The target is a xylan 1,4-beta-xylosidase from Oscillospiraceae, possibly a single domain of it: MAKKGPSRFIEVFSQKTPGVTKVLVDTVTGVNYLFHFESEGYGAASGLTPLLNPDGSVVVTPPEMFLPPQ

The starting design is an 88-residue minibinder: GELSLEEYQAEFRRLEPEARAAIRRRLAAAPADSPRARRLRRFAEGAAWLRRLFIAVELSESDYETRRENARNLRRLMRELLERIEAQ

Here is the predicted structure of the unmutated complex.
């Protein structure tokens, strides 16, 4: 498969118990997002929020680690 | 070539200390308040972030394929980070 550059938003972690929980990163800002999706039971629901540190601040990954190596 | 979960995890465990060591050596050689030193410190933050995600994969009760995909992504990100560190 041909290698291509990263999408702006990337998934770095997912979990499927219960529902689907993902951590996404905006590679431009470094902001991490928590996404959760349920499609079982009586309907589908989803939510998206910035992922927070225990002190309530937003988790930020240094965006420099996503730049092309050149 | 797709690797197993265990192989992706083993690659991460091999790469992570290499990245830490490379950062340490380059920081020791860099002027203390230089742009290079600041980039290296940000790379150290990125490495710590990847390590935390790696622990989450090790503890995950998700199915095998989900865990393998997580480990594959983390191995790739750690390798890319090491390449950026070595370019400093």
């Amino acid at each position: 498969m041909a290698k291509k550059g990263p999408s702006r938003f990337i998934e770095v972690f997912s979990q499927k118990t219960p529902g689907v929980t993902k951590v996404l990163v905006d590679t431009v800002t470094g902001v991490n997002y928590l996404f959760h999706f349920e499609s079982e039971g009586y309907g589908a629901a989803s939510g998206l929020t910035p992922l927070l540190n225990p002190d309530g601040s937003v988790v930020v990954t240094p965006p420099e680690m996503f730049l092309p190596p050149q | 070539g797709e690797l197993s979960l265990e192989e992706y995890q083993a690659e991460f465990r091999r790469l992570e200390p290499e990245a830490r060591a490379a950062i340490r050596r380059r920081l020791a050689a860099a002027p203390a308040d230089s742009p290079r030193a600041r980039r290296l410190r940000r790379f150290a933050e990125g490495a710590a972030w990847l390590r935390r995600l790696f622990i989450a994969v090790e503890l995950s009760e998700s199915d095998y394929e989900t865990r393998r995909e997580n480990a594959r992504n983390l191995r790739r990100l750690m390798r890319e980070l090491l390449e950026r560190i070595e370019a400093q």

No binding has been measured, and every structure and outcome described here is a computed prediction.

The site has two main parts. One is a target strand bearing Val12, Phe13 and Ser14, which runs into a loop at Lys16. The other comprises the target's Thr61 and Pro62 and a short helix of Glu64, Met65 and Phe66. The binder covers both with its second and third helices. Its Leu53, Ala56, Val57 and Asn70 meet the strand, while its Arg42, Phe43, Leu77, Leu81 and Arg84 meet the short helix. Its Trp49 spans the two parts and hydrogen-bonds to target Asn32 and Thr61. Each design is made from, and compared with, the best one so far, called the parent.

For E80Q/R84W, the takeaway is that predicted binding deteriorates. On the binder's third helix, Arg84 hydrogen-bonds to the target backbone at Met65 and Leu67. Tryptophan bonds at Glu64 and Leu67 and reaches target Pro68 and Pro69, while binder Gln80 only grazes the surface. Contacts on the second helix also rearrange, with both gains and losses, so no single cause stands out.

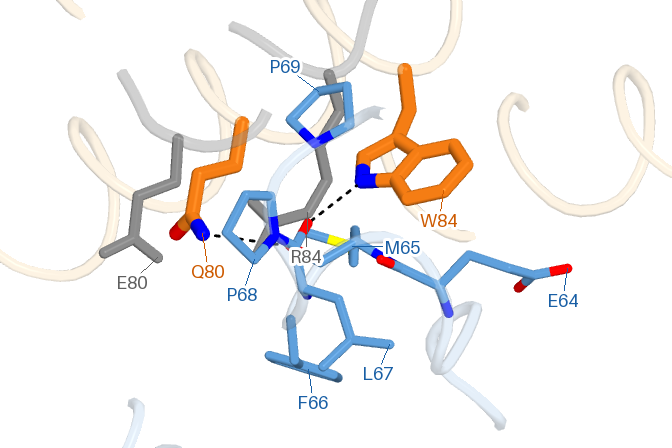
R84W and E80Q beside target Glu64 through Pro69, with old side chains in gray, new ones in orange and target residues in blue. Each close-up shows one of several predicted models, with close polar atoms joined by dashes; only those that persist from model to model count as bonds in the text.

Assuming the binder acquires F43I/G46M, the complex is expected to be far less stable. In the parent's second helix, Phe43 rests against target Glu64, and Gly46 lies just within reach of target Pro62 and Met65. The variant cannot be placed reliably on the target. Methionine may need room that only a very small residue leaves, though the lost aromatic ring could also matter.

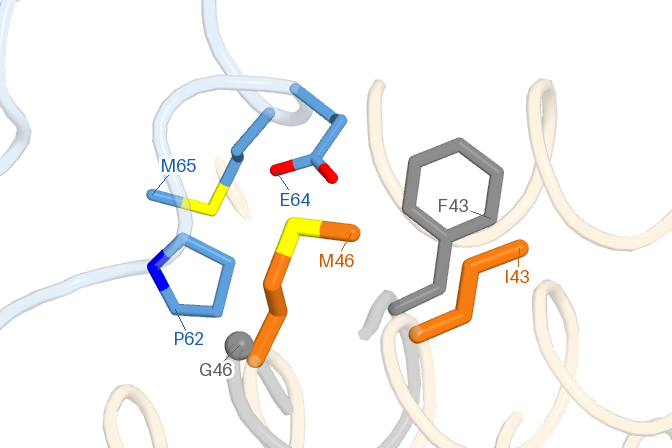
G46M and F43I with target Pro62, Glu64 and Met65.

Introduced into the binder, A56F/V57Y gives a predicted affinity that is severely compromised. Both second-helix positions touch target Phe13 before and after, and the tyrosine adds hydrogen bonds to the target backbone at Val12 and Phe13. These contacts do not explain the loss, although two new rings may crowd a surface that small side chains already cover.

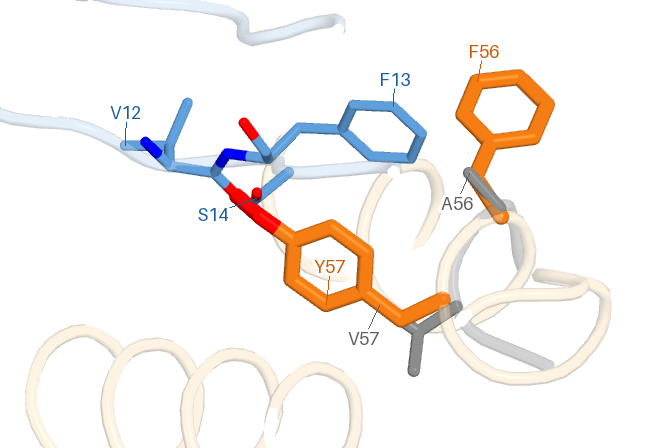
V57Y and A56F with target Val12, Phe13 and Ser14.

On L74W/L81Q, the computed verdict is a large loss. In the parent's third helix, Leu74 skims target Val12 and Leu81 lies against target Met65. No dependable arrangement emerges for the variant. Either a bulky indole near the strand or a polar amide against the methionine could plausibly upset the fit.

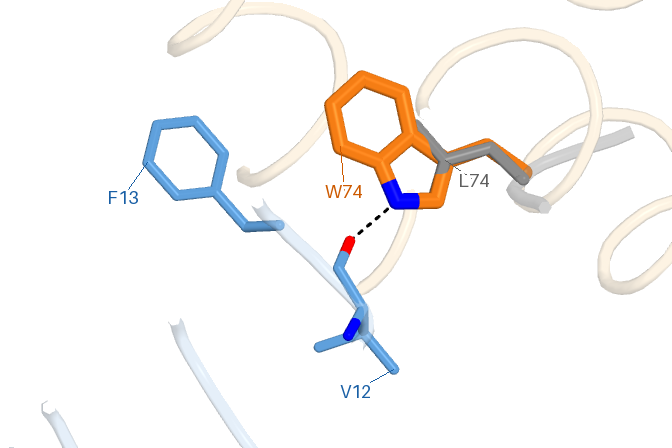
L74W with target Val12 and Phe13.

Applied to this binder, F43L/E45P is predicted to be neutral for binding, and the parent is retained. Leucine keeps the contact with target Glu64 and adds Met65. Proline touches target Pro62 as the glutamate does, while binder Arg42 loses its contact there. Proline usually strains a helix, so the pair may be either tolerated or mutually offsetting.

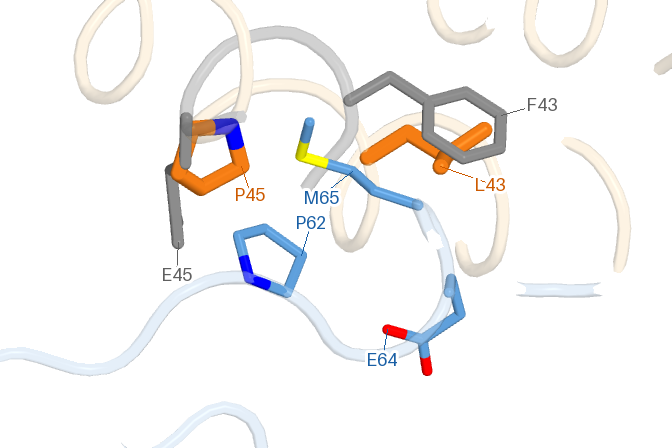
F43L and E45P with target Pro62, Glu64 and Met65.

With W49F/N70Q, the upshot is that modelled binding deteriorates sharply. Phenylalanine still touches target Val12, Asn32 and Thr61, but it lacks the indole NH, forms neither of tryptophan's hydrogen bonds, and falls short of target Val25, Met65 and Phe66. Binder Gln70 preserves the bond to the backbone of target Ser14 but leaves Phe13. The missing donor at position 49 is a reasonable suspect, though the two replacements cannot be separated.

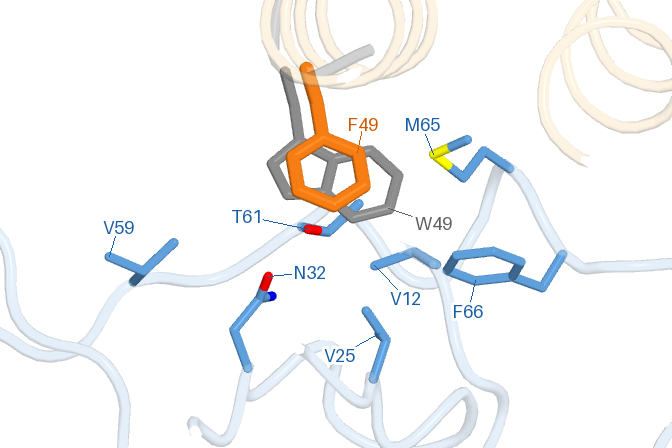
W49F with target Val12, Val25, Asn32, Val59, Thr61, Met65 and Phe66.

If the binder acquires W49H/R84W, the complex is predicted to be more stable, and this design becomes the parent. Histidine gives up most of tryptophan's nonpolar contacts, yet keeps the hydrogen bond to target Asn32 and meets Val59. Binder Trp84 lies along target Glu64 and Met65, bonding to the Glu64 backbone. Elsewhere, binder Phe43 gains target Pro62 and Met65 and binder Leu53 gains target Phe13, while the binder's Arg42 and Leu50 lose some packing. Because R84W also appears in a losing design, the benefit may come from the compact histidine or from the combination.

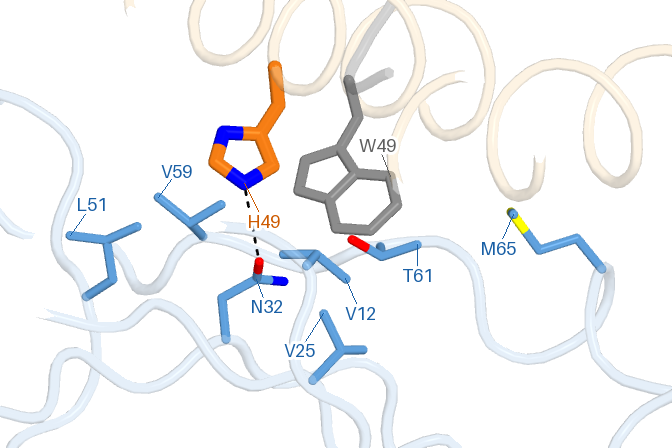
W49H with target Val12, Val25, Asn32, Leu51, Val59, Thr61 and Met65.

Introduced into this parent, F43R/T66I leaves the expected affinity badly compromised. Binder Phe43 covers target Pro62, Glu64 and Met65, and binder Thr66, on the third helix, hydrogen-bonds to target Lys16. The variant's position is uncertain. Putting a charge on a largely nonpolar patch while removing the threonine hydroxyl may weaken both parts of the interface at once.

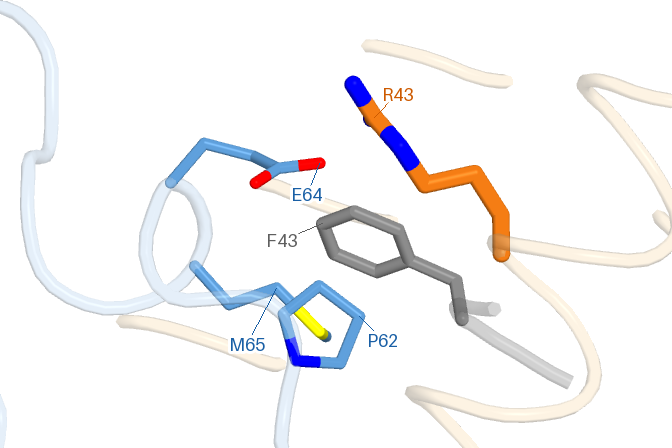
F43R with target Pro62, Glu64 and Met65.

For R42I/E83D, the predicted verdict is a heavy loss. The parent's Arg42 forms a salt bridge with target Glu64, whereas its Glu83 has no consistent partner on the target. The variant yields no trustworthy complex. Isoleucine cannot make the salt bridge, which is the more direct explanation, although aspartate is also a poorer helix former than glutamate.

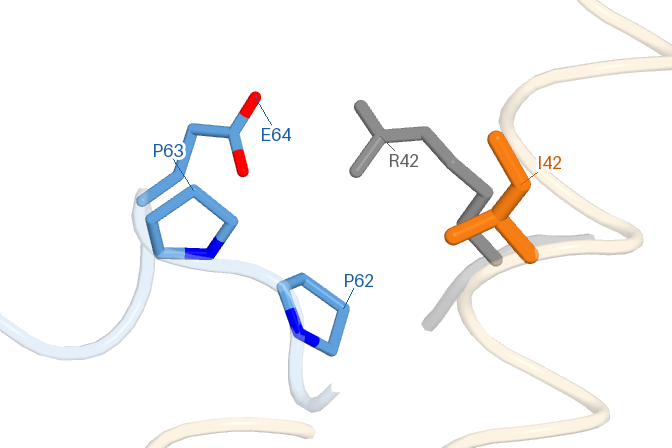
R42I with target Pro62, Pro63 and Glu64.

Applied to the same parent, R42D/D63T is predicted to be strongly detrimental to binding. Aspartate forfeits the salt bridge to target Glu64 and merely brushes Pro62, and binder Phe43 loses target Met65. In the binder's loop, position 63 gives up a marginal contact with target Lys16. Both designs lacking Arg42 fare badly, which suggests that a positive charge belongs opposite this glutamate.

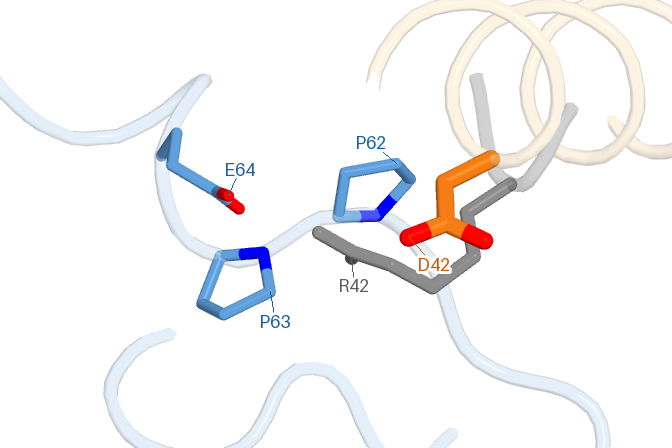
R42D with target Pro62, Pro63 and Glu64.

The takeaway for E80Q/L81K is that computed binding deteriorates greatly. The parent's Glu80 is peripheral, but its Leu81 sits against target Met65. The variant finds no well-defined placement. Both glutamine and lysine at position 81 accompany large losses, consistent with a need for a nonpolar partner for the methionine.

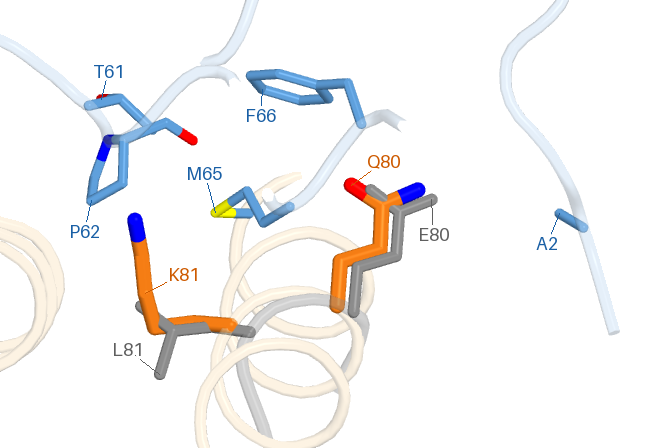
L81K and E80Q, overlaid on the parent's pose, with target Ala2, Thr61, Pro62, Met65 and Phe66.

Should the binder acquire G46L/H49V, the modelled complex will be much less stable. Valine keeps the contact with target Val59 but cannot hydrogen-bond to Asn32, and the leucine meets target Thr61. The binder shifts, breaking its Arg42 salt bridge, drawing its Phe43 and Leu77 off target Met65, and bringing its Glu45 near the like-charged target Asp55. Added bulk at position 46 may displace the helix just as a polar anchor is removed.

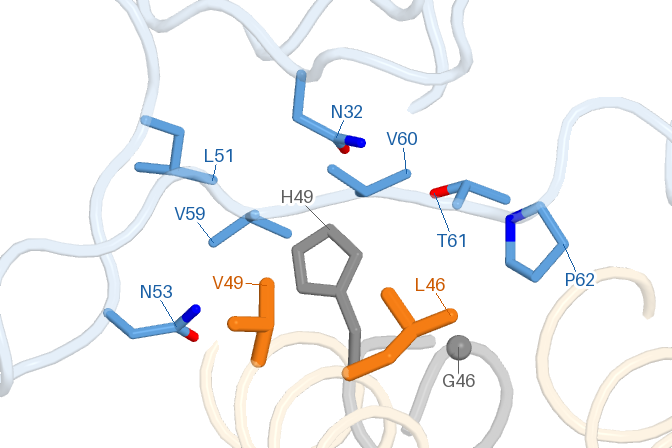
H49V and G46L with target Asn32, Leu51, Asn53 and Val59 through Pro62.

Introduced into the binder, D63P/R79L gives a lower predicted affinity. Proline in the loop stays at the fringe of target Lys16, as aspartate does, and third-helix position 79 makes no lasting target contact with either side chain. The contacts offer no explanation, and the cost may lie in the binder's own conformation.

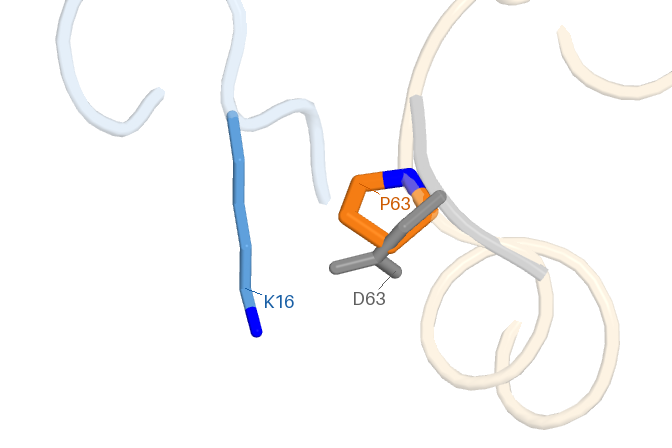
D63P with target Lys16.

On F43V/L77F, the modelled verdict is a large loss. The parent's Leu77 nestles among target Val12, Met65 and Phe66, linking the strand to the short helix. No reliable geometry is available for the variant. Phenylalanine may be too large for that space, and valine may be too short to replace binder Phe43 over target Pro62 and Glu64.

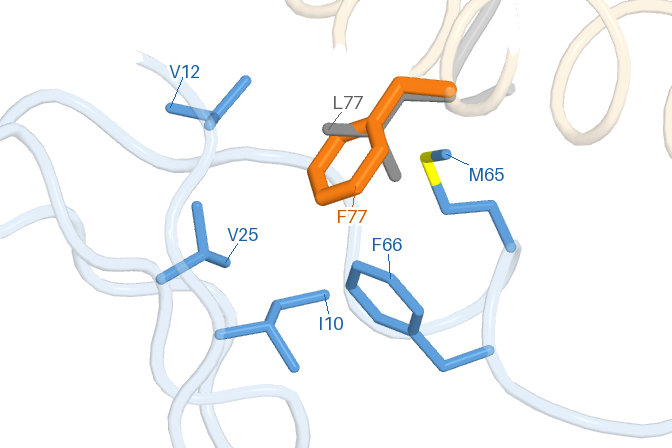
L77F with target Ile10, Val12, Val25, Met65 and Phe66.

Applied to the parent, H49L/N70Y is predicted to be highly detrimental to binding. The replacements remove the binder side chains that hydrogen-bond to target Asn32 and the Ser14 backbone, and the resulting complex is too uncertain to interpret. Leucine has no polar group to offer, and tyrosine probably carries its hydroxyl too far out to stand in for asparagine.

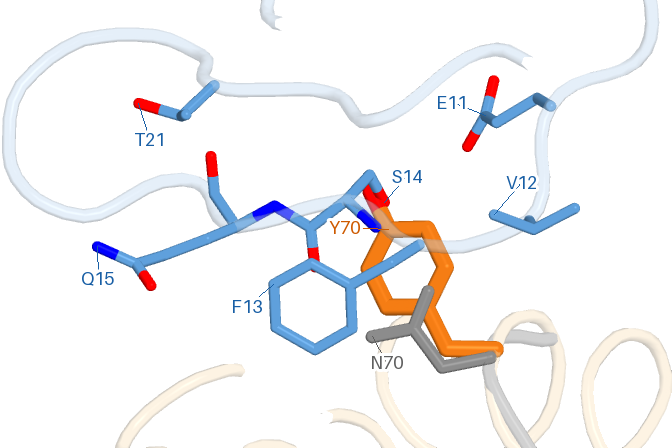
N70Y, overlaid on the parent's pose, with target Glu11 through Gln15 and Thr21.

For V57A/N73R, the upshot is that predicted binding improves, and both replacements pass into the new parent. On the binder's third helix, Asn73 hydrogen-bonds to the backbone of target Glu11 and touches Val12. Arginine instead lies along Glu11 and forms a salt bridge with it. Binder Ala57 retains the contact with target Phe13. The new charge pair is a likely contributor, though alanine's small size and preference for helices may also help.

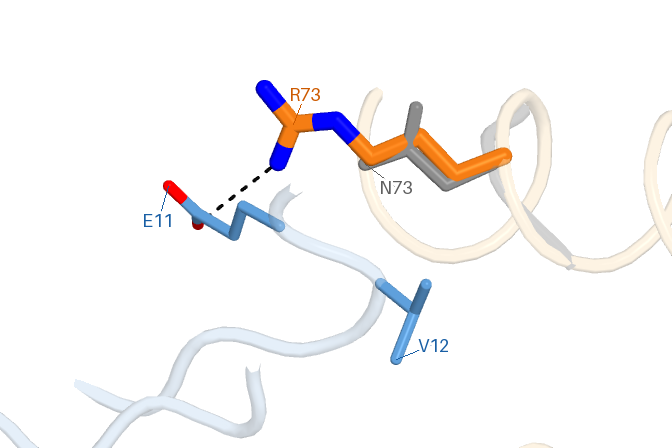
N73R with target Glu11 and Val12.

Assuming the binder acquires S60Y/T66M, the complex is expected to be less stable. In the binder's loop, tyrosine makes no more of target Gln15 than serine's glancing contact. Methionine touches target Ser14 and Lys16 but lacks threonine's hydrogen bond to the lysine, and the bond to the Lys16 backbone passes from binder Ser62 to binder Glu61. Nonpolar contact seems a poor substitute for the hydroxyl here, and the parent stands.

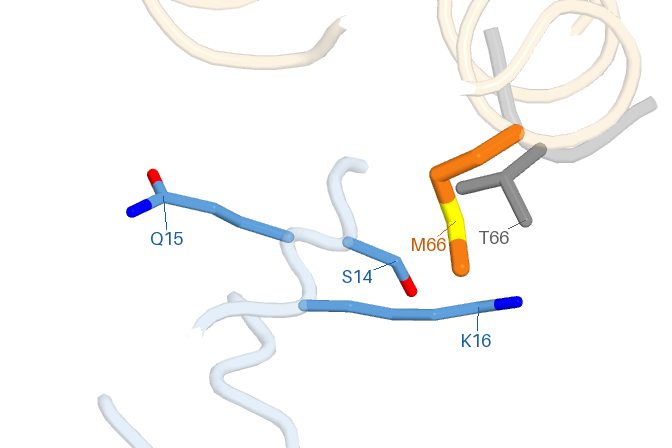
T66M with target Ser14, Gln15 and Lys16.

The best design overall carries W49H/V57A/N73R/W84 in place of the starting residues, the last through R84W. It has a confidently modelled interface and is predicted to bind far better than the starting design: GELSLEEYQAEFRRLEPEARAAIRRRLAAAPADSPRARRLRRFAEGAAHLRRLFIAAELSESDYETRRENARRLRRLMRELLEWIEAQ

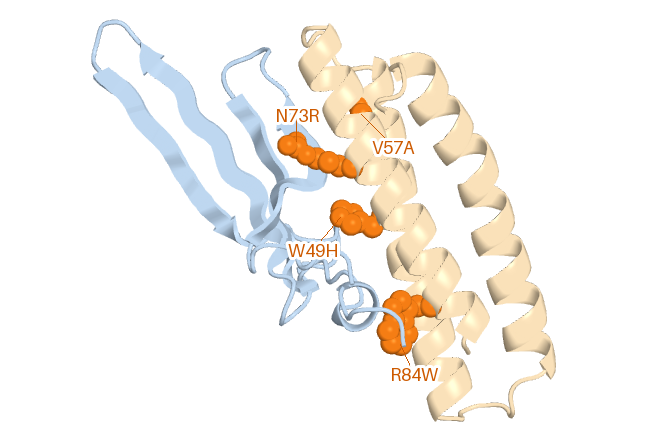
The whole final complex, with the target in pale blue, the binder in pale orange and side chains that differ from the start as orange spheres.

Since the replacements come in pairs, preferences at single positions remain inferences. The predictions favor a nonpolar center flanked by two salt bridges, from binder Arg42 to target Glu64 and from binder Arg73 to target Glu11. In the center, they favor leucines at binder positions 77 and 81 against target Met65, with the binder's Trp84 alongside when His49 is present. Binder position 43 suits phenylalanine, or perhaps leucine, near target Pro62 and Glu64. Target Phe13 is well covered by the binder's Leu53, Ala56 and Ala57.

The favored hydrogen bonds come largely from compact binder side chains: His49 to target Asn32, Asn70 to the backbone of target Ser14, and Thr66 and Ser62 to target Lys16. The predictions weigh against removing these polar groups or the charge at binder position 42, against polar residues at 81, and against added bulk at 46, 56, 57, 74 or 77. This target appears to reward well-placed charges and hydrogen bonds more than sheer side-chain size.